Q: The target is the exodeoxyribonuclease VII small subunit from Coriobacteriales.

Target sequence: MASKPDTSSYERFSDVTDRLDEIVAAVRDKGTSLERSLDLFDEAIALGTRAVDLVDKVAFSPEERERLVDKS

Starting minibinder: MSEEEKEEKEKEEKTRKLKDKIQDILVDLIEILYDRLMKGKGNSSSVKKRPLEKFKKRLEKLVEVVGDDDKNEKIIRLIKRIDEILEELK

Predicted starting complex, target first:
């Protein structure tokens, strides 16, 4: 059954931004229907929520801050 | 100022930049979708109510995520505009 988008598989911030870039490209594509674009937008919002949660953990968790620094 | 303090400031700045990137992407999507909802139909009388309601619900969720007063204000104004259009469609 289709329900809300599942974002639990996006464990890294870069995974989230990569998917978001794909969504933007898909929505910019005029061949993508309005209905599909709205579904993609719903996924983008869920990804944004996930990304903010990941970033907030870094802001409060020394372990998460170390991992973020290592990736740069 | 210690090296630890410098590292903490750098991480805070990077955190802010990461949040800004997400917010900018989401705002960009809002602009694209709104344009498609409005320009594809030419005027409010041809806009489908159901897609517009779906868009509004998603904007309301986004207001809670964004957290930036300036960008939130723009989204809130858009929600009010959409409510006006939905009233005209009733």
């Amino acid at each position: 059954m289709a329900s809300k988008p599942d974002t639990s598989s996006y464990e890294r911030f870069s995974d989230v931004t990569d998917r978001l870039d794909e969504i933007v490209a898909a929505v910019r594509d005029k061949g993508t229907s309005l209905e599909r674009s709205l579904d993609l937008f719903d996924e983008a919002i869920a990804l944004g929520t996930r990304a903010v949660d990941l970033v907030d953990k870094v802001a409060f968790s020394p372990e998460e801050r170390e991992r973020l620094v290592d990736k740069s | 100022m210690s090296e630890e303090e410098k590292e903490e400031k750098e991480k805070e700045e990077k955190t802010r930049k990461l949040k800004d990137k997400i917010q900018d992407i989401l705002v960009d999507l809002i602009e694209i979708l709104y344009d498609r909802l409005m320009k594809g139909k030419g005027n409010s009388s041809s806009v489908k109510k159901r897609p517009l309601e779906k868009f509004k619900k998603r904007l309301e969720k986004l207001v809670e995520v964004v957290g930036d007063d300036d960008k939130n204000e723009k989204i809130i104004r858009l929600i009010k505009r959409i409510d006006e259009i939905l009233e005209e469609l009733k």

A: Every structure and binding outcome here is a prediction from a modeled interface, not a measurement.

Q: What does Q23F+I25R+L29I+R36N do on the binder's first helix?

A: Predicted binding is stronger, and this mutant becomes the incumbent. Where I25 met only target L20, R25 keeps that contact, reaches T17 and forms a salt bridge with D21. Arginine's long stem and charged tip plausibly suit this border between greasy and acidic surface. I29 holds target I23, V24 and F41 but not V27, N36 gives up the arginine's hydrogen bonds, and F23 makes no lasting contact. No change can be credited alone.

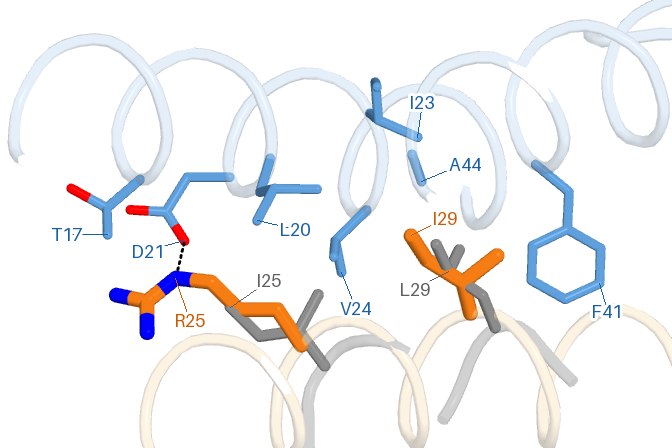
L29I and I25R near target L20, D21, V24 and F41, with old side chains gray, new ones orange and target residues blue. Each close-up shows one of several predicted models, with close polar atoms joined by dashes; the text counts only contacts that most of the models share.

Q: With those changes carried forward, how does L18Y+I22L+F55V+V65T fare?

A: Predicted binding is much weaker. On the first helix, Y18 keeps target F13 but loses V55 and L68, while L22 trades L20 and A51 for V16. On the second, the small valine at 55 cannot replace phenylalanine against target L38 and F41, though T65 still meets T49. Poorer hydrophobic fit is the likely cost.

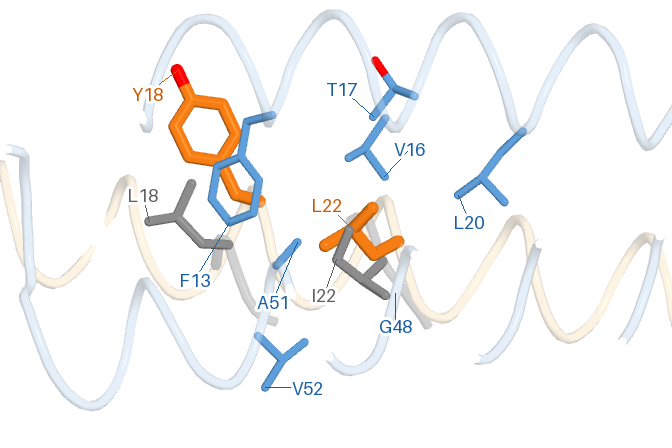
I22L and L18Y beside target F13, V16, L20 and A51.

Q: What about I29R+P51K+K54E+F55M?

A: It is predicted to be very harmful, and the mutant has no reliable bound arrangement from which to read contacts. Binder I29 lies against target I23, V24 and F41, a greasy site that probably resists a charge. The other changes disturb the second helix where it covers target L34, L38 and F41.

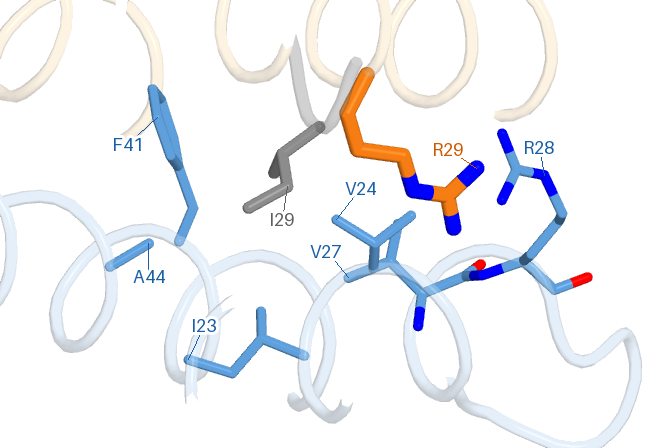
I29R laid onto the earlier design's pose, near target I23, V24 and F41.

Q: And L26W+P51A+F55W+R58G?

A: The predicted effect is strongly negative. Binder W26 extends from target A44 to I45 and G48 and adds a backbone hydrogen bond, and W55 retains L38 and F41. But A51 only grazes L34, and G58 forfeits arginine's hold on L38, F41, D42 and I45. Glycine also tends to destabilize helices, so it may outweigh the added contacts.

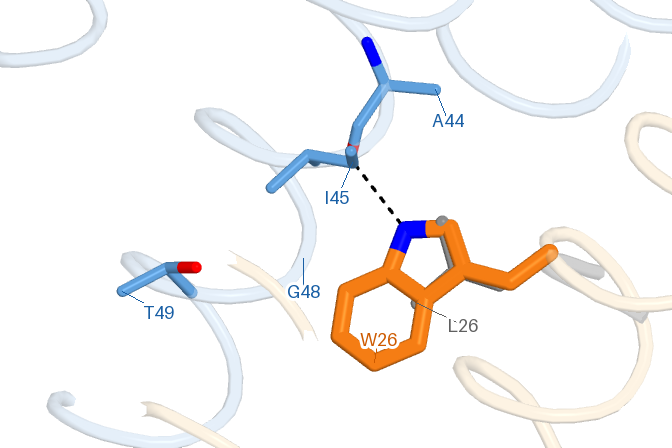
L26W alongside target A44, I45 and G48.

Q: How does R25N+L26M+P51E+F55V compare?

A: Predicted binding is far weaker. Binder N25 replaces the salt bridge to target D21 with a hydrogen bond and lets go of T17. M26 shifts from target A44 to I45 and G48, and E51 stays on L34. Valine at 55 again leaves the L38 and F41 patch poorly covered, a plausible shared cause with the earlier F55V mutant.

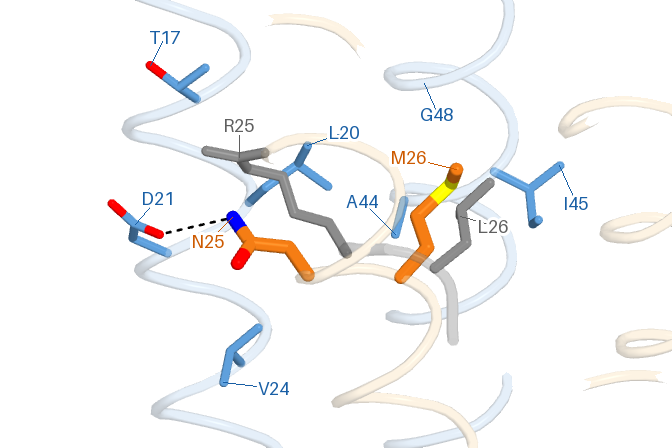
R25N and L26M with target T17, D21, A44 and I45.

Q: What happens with E4A+K14V+K21Q+I75V?

A: It is predicted to be harmless, with no clear gain, so the incumbent stays. Binder positions 4 and 75, on the first and third helices, are off the interface. V14 picks up target R65, while position 21 goes from brushing L68 to brushing F13 and T17. The main contacts are spared, which may explain the tolerance.

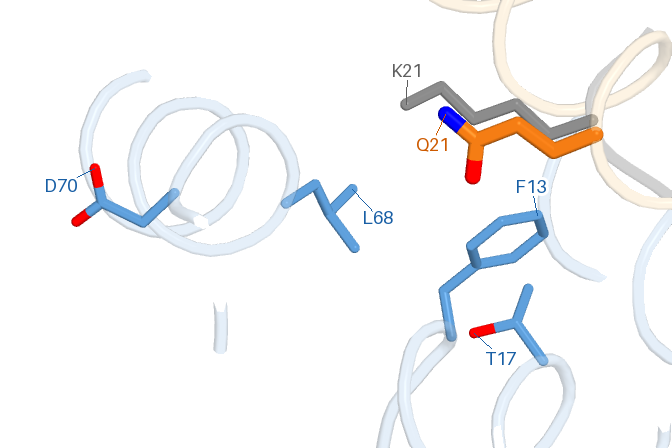
K21Q near target F13, T17 and L68.

Q: Where does I22L+R25Y+L37N+L59F land?

A: Its predicted effect is heavily negative. Binder L22 again loses target L20, and Y25 rests against D21 without a charge to pair with it. The polar N37, late in the first helix, nearly releases target L34, and F59 loses leucine's contact with F41. Both electrostatic and hydrophobic fit seem to suffer.

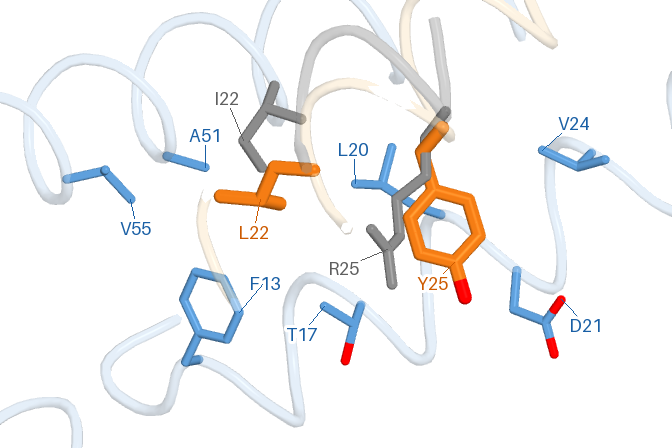
I22L and R25Y among target F13, T17, L20 and D21.

Q: What is the result of L26Q+I32L+L37G+R58Y?

A: Predicted binding is a great deal weaker. Binder Y58 abandons the target surface from L38 to I45 and only skims G48 and T49, suggesting a shifted pose. G37 has no side chain to cover target L34, and L32 keeps R28 but loses V27. Q26 swaps a greasy contact with target A44 for a hydrogen bond to its backbone.

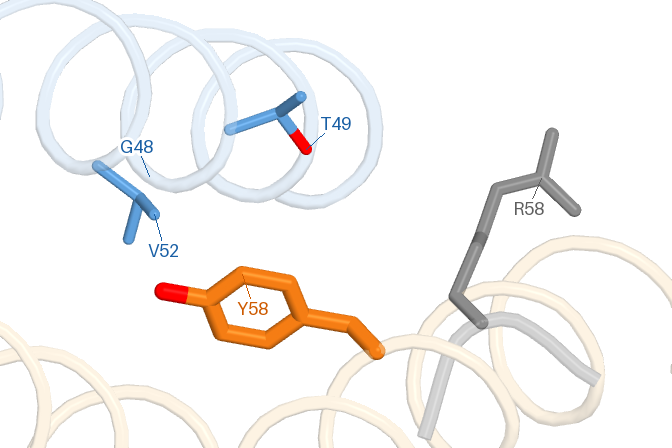
R58Y near target G48, T49 and V52, with the old binder laid onto the new pose.

Q: How about I22V+L26E+K54E+L62Y?

A: The predicted effect is neutral, and nothing is carried forward. Binder V22, branched near the backbone like isoleucine, preserves contact with target F13, L20 and A51. E26 stays on A44 and hydrogen-bonds to the G48 backbone, Y62 keeps I45, and E54 loosens from L38. Binder K61 loses its salt bridge to target D42, so that pairing appears dispensable here.

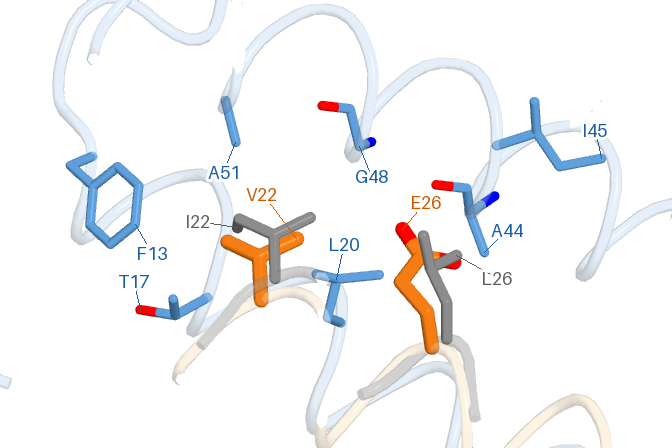
I22V and L26E with target F13, L20, A44 and G48.

Q: What does K17R+L18M+L26R+K61E do?

A: It is predicted to be harmful. Binder M18 loses target L68, R26 moves from A44 to G48, and position 17 remains out of contact. E61 loses both D42 and I45 on the target. Placing an acid near D42 may be worse than merely lacking the salt bridge.

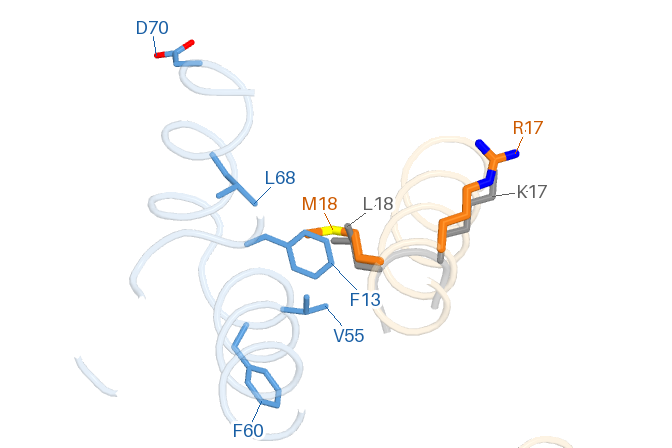
L18M and K17R near target F13, V55 and L68.

Q: And R25I+L26Y+I30L+L37M?

A: Predicted binding is weaker. Restoring isoleucine at binder position 25 leaves only target L20, without T17 or the D21 salt bridge, and L30 slips away from F41. Y26 moves from A44 to I45, and M37 covers L38 as well as L34, apparently without making up the loss.

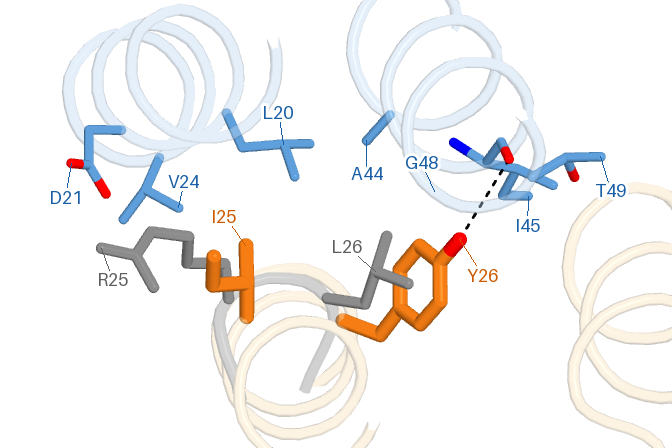
R25I and L26Y beside target L20, D21, A44 and I45.

Q: What comes of R25N+I30E+K54H+K61F?

A: The predicted effect is severely negative, and the modeled complex is too uncertain to describe new contacts. The changes remove the binder's positive charges facing target D21 and D42, alter a contact with L38, and put an acid where I30 meets F41. That last mismatch is a reasonable suspect, but it is not isolated.

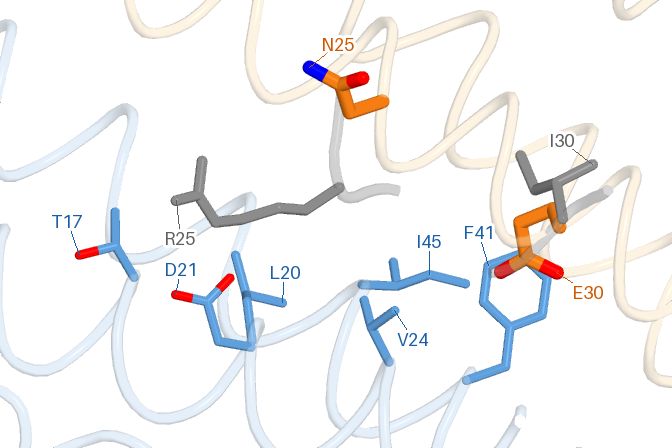
R25N and I30E laid onto the earlier design's pose, near target D21 and F41.

Q: How does T15V+L18M+N36E+L59Y do?

A: This mutant is predicted to be harmful. Binder V15 keeps threonine's contact with target V55, but M18 once more misses L68. E36 loses a faint touch on V27, and Y59 only brushes F41. These modest losses do not single out a cause.

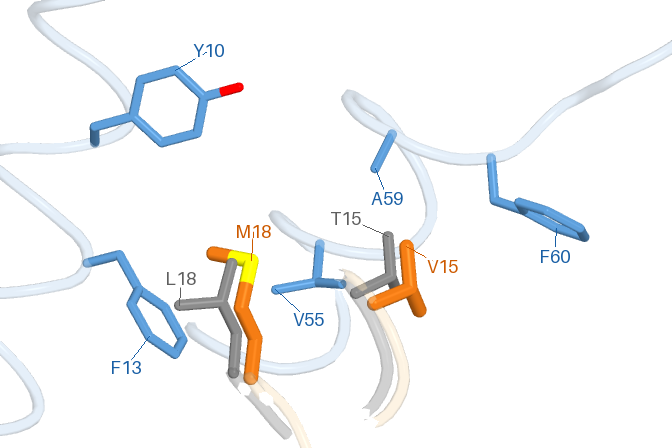
L18M and T15V near target F13 and V55, with the old binder laid onto the new pose.

Q: What about K11E+I22A+L37M+R58K?

A: Predicted binding is essentially unchanged, so the incumbent stands. Binder K58 keeps target L38 and F41 and forms a salt bridge with D42, so lysine seems able to stand in for arginine. M37 adds L38, and position 11 stays marginal. A22 gives up most of isoleucine's contact, a tolerance the contacts do not explain, unless the other changes compensate.

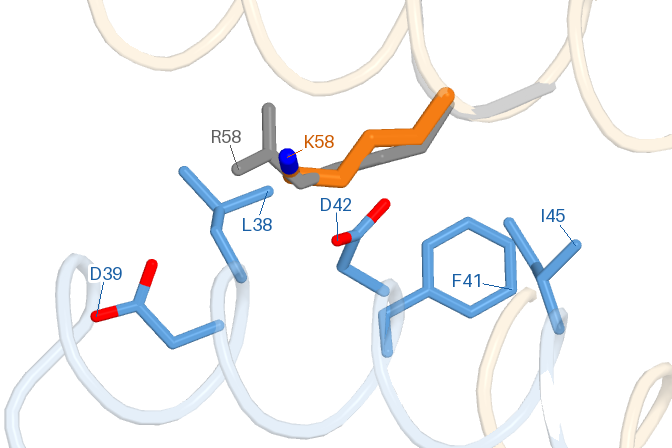
R58K against target L38, F41 and D42.

Q: How does K21L+L33E+L59F+K61Q turn out?

A: It is predicted to be highly harmful. Binder E33 keeps target S37 and touches V27 but loses F41, bringing a charge into a largely greasy site. Q61 loses the D42 salt bridge and most contact with I45, and L21 makes no lasting contact. F59 keeps F41 this time, leaving E33 a likely contributor.

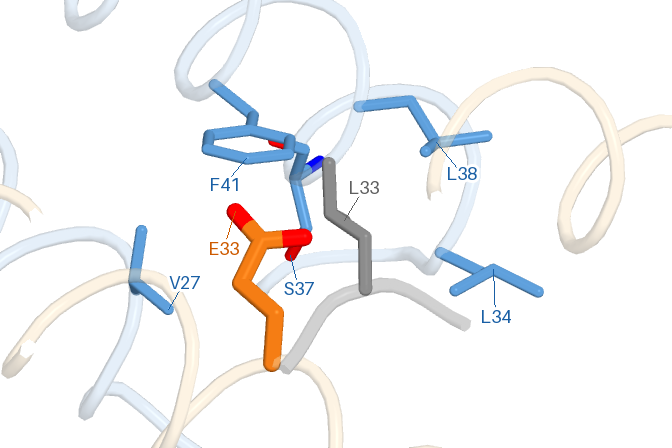
L33E among target V27, S37 and F41.

Q: And L26M+P51A+F55L+K61E?

A: Predicted binding is much weaker. Binder M26 adds target I45 and A51 retains L34, but L55 loses L38, as does the neighboring K54. E61 again disengages from D42 and I45. Loosening the second helix probably matters more than methionine's extra reach.

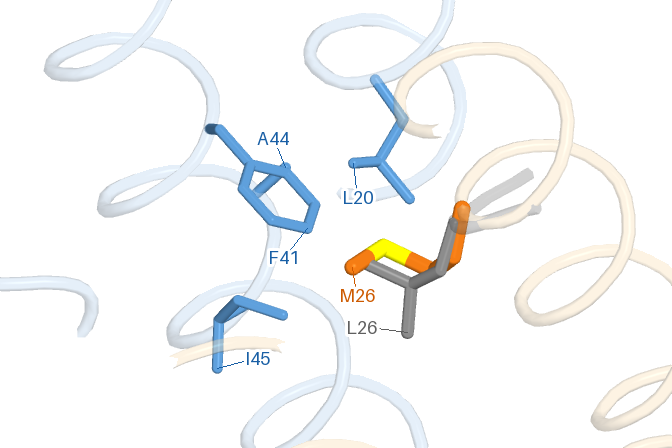
L26M beside target F41, A44 and I45.

Q: What does K14V+L37M+P51L+L59A give?

A: The predicted effect is positive, and this mutant is the new incumbent. Binder V14 gains target R65, M37 keeps L34, L51 moves from L34 to E35, and A59 largely releases F41. Elsewhere, binder F23 reaches target V52 and N36 hydrogen-bonds to the V27 backbone, although F55 loses F41 and K61 its salt bridge. K14V and L37M each appeared in neutral mutants, hinting that replacing the rigid proline or shrinking position 59 helps the helices settle, but neither is isolated.

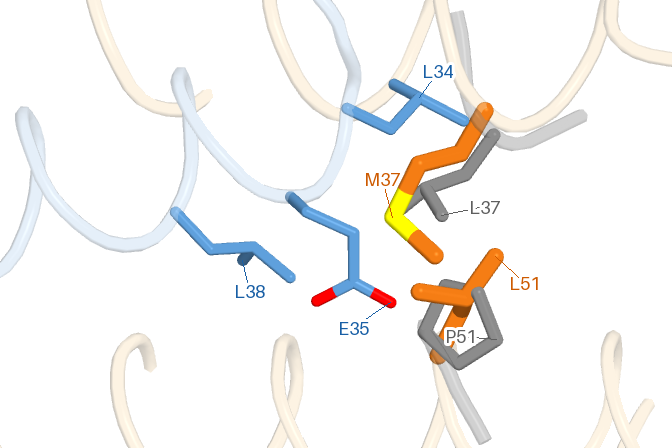
P51L and L37M near target L34, E35 and L38.

Q: Against that incumbent, how does V14W+T15I+R25H+R58H fare?

A: Predicted binding is weaker. Binder W14 spreads from target R65 onto F60, L68 and V69, and I15 keeps V55. Both histidines stay in contact, but the salt bridges to target D21 and D42 disappear. Histidine is shorter than arginine and mostly uncharged, so lost charge pairing may outweigh the tryptophan's added surface.

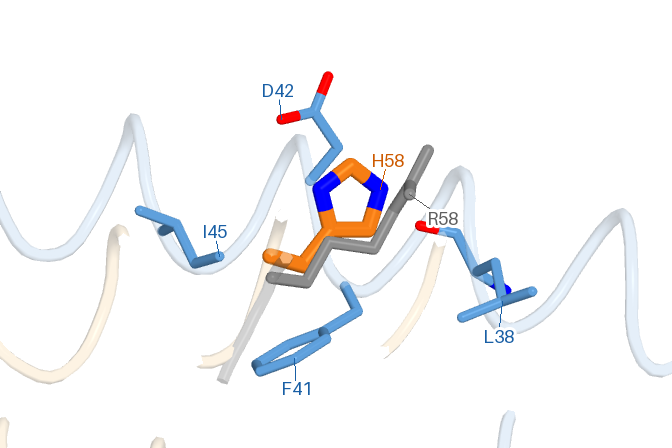
R58H with target L38, F41, D42 and I45.

Q: Which design is best overall?

A: The predictions favor the starting binder with Q23F+I25R+L29I+R36N and K14V+L37M+P51L+L59A.

Final sequence: MSEEEKEEKEKEEVTRKLKDKIFDRLVDIIEILYDNMMKGKGNSSSVKKRLLEKFKKRAEKLVEVVGDDDKNEKIIRLIKRIDEILEELK

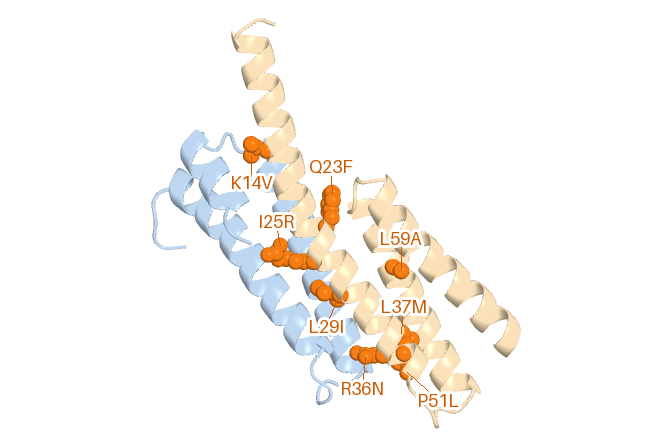
The final complex, with the target pale blue, the binder pale orange and side chains that differ from the start as orange spheres.

Q: What does this target want from a binder?

A: The predictions favor a hydrophobic stripe flanked by long, positive side chains, though changes always come in groups, so individual roles are inferred. On the first helix, binder L18 covers target F13, V55 and L68, while I29, I30 and L33 gather around F41. Position 37 suits leucine or methionine against target L34. On the second helix, binder F55 covers target L38, and every mutant replacing it has much weaker predicted binding.

The favored charges are arginine at binder position 25, facing target D21, and arginine or lysine at 58, facing D42. Lysine is also worth keeping at 61, even though its salt bridge comes and goes. Position 22 accepts isoleucine, valine or alanine, and leucine at 51 with alanine at 59 belongs to the best combination.

The predictions argue against charges at binder positions 29, 30 and 33, an acid at 61, leucine at 22, glycine or asparagine at 37, and aromatic rings at 59. They also disfavor trading the positive charges at 25 and 58 for extra bulk elsewhere.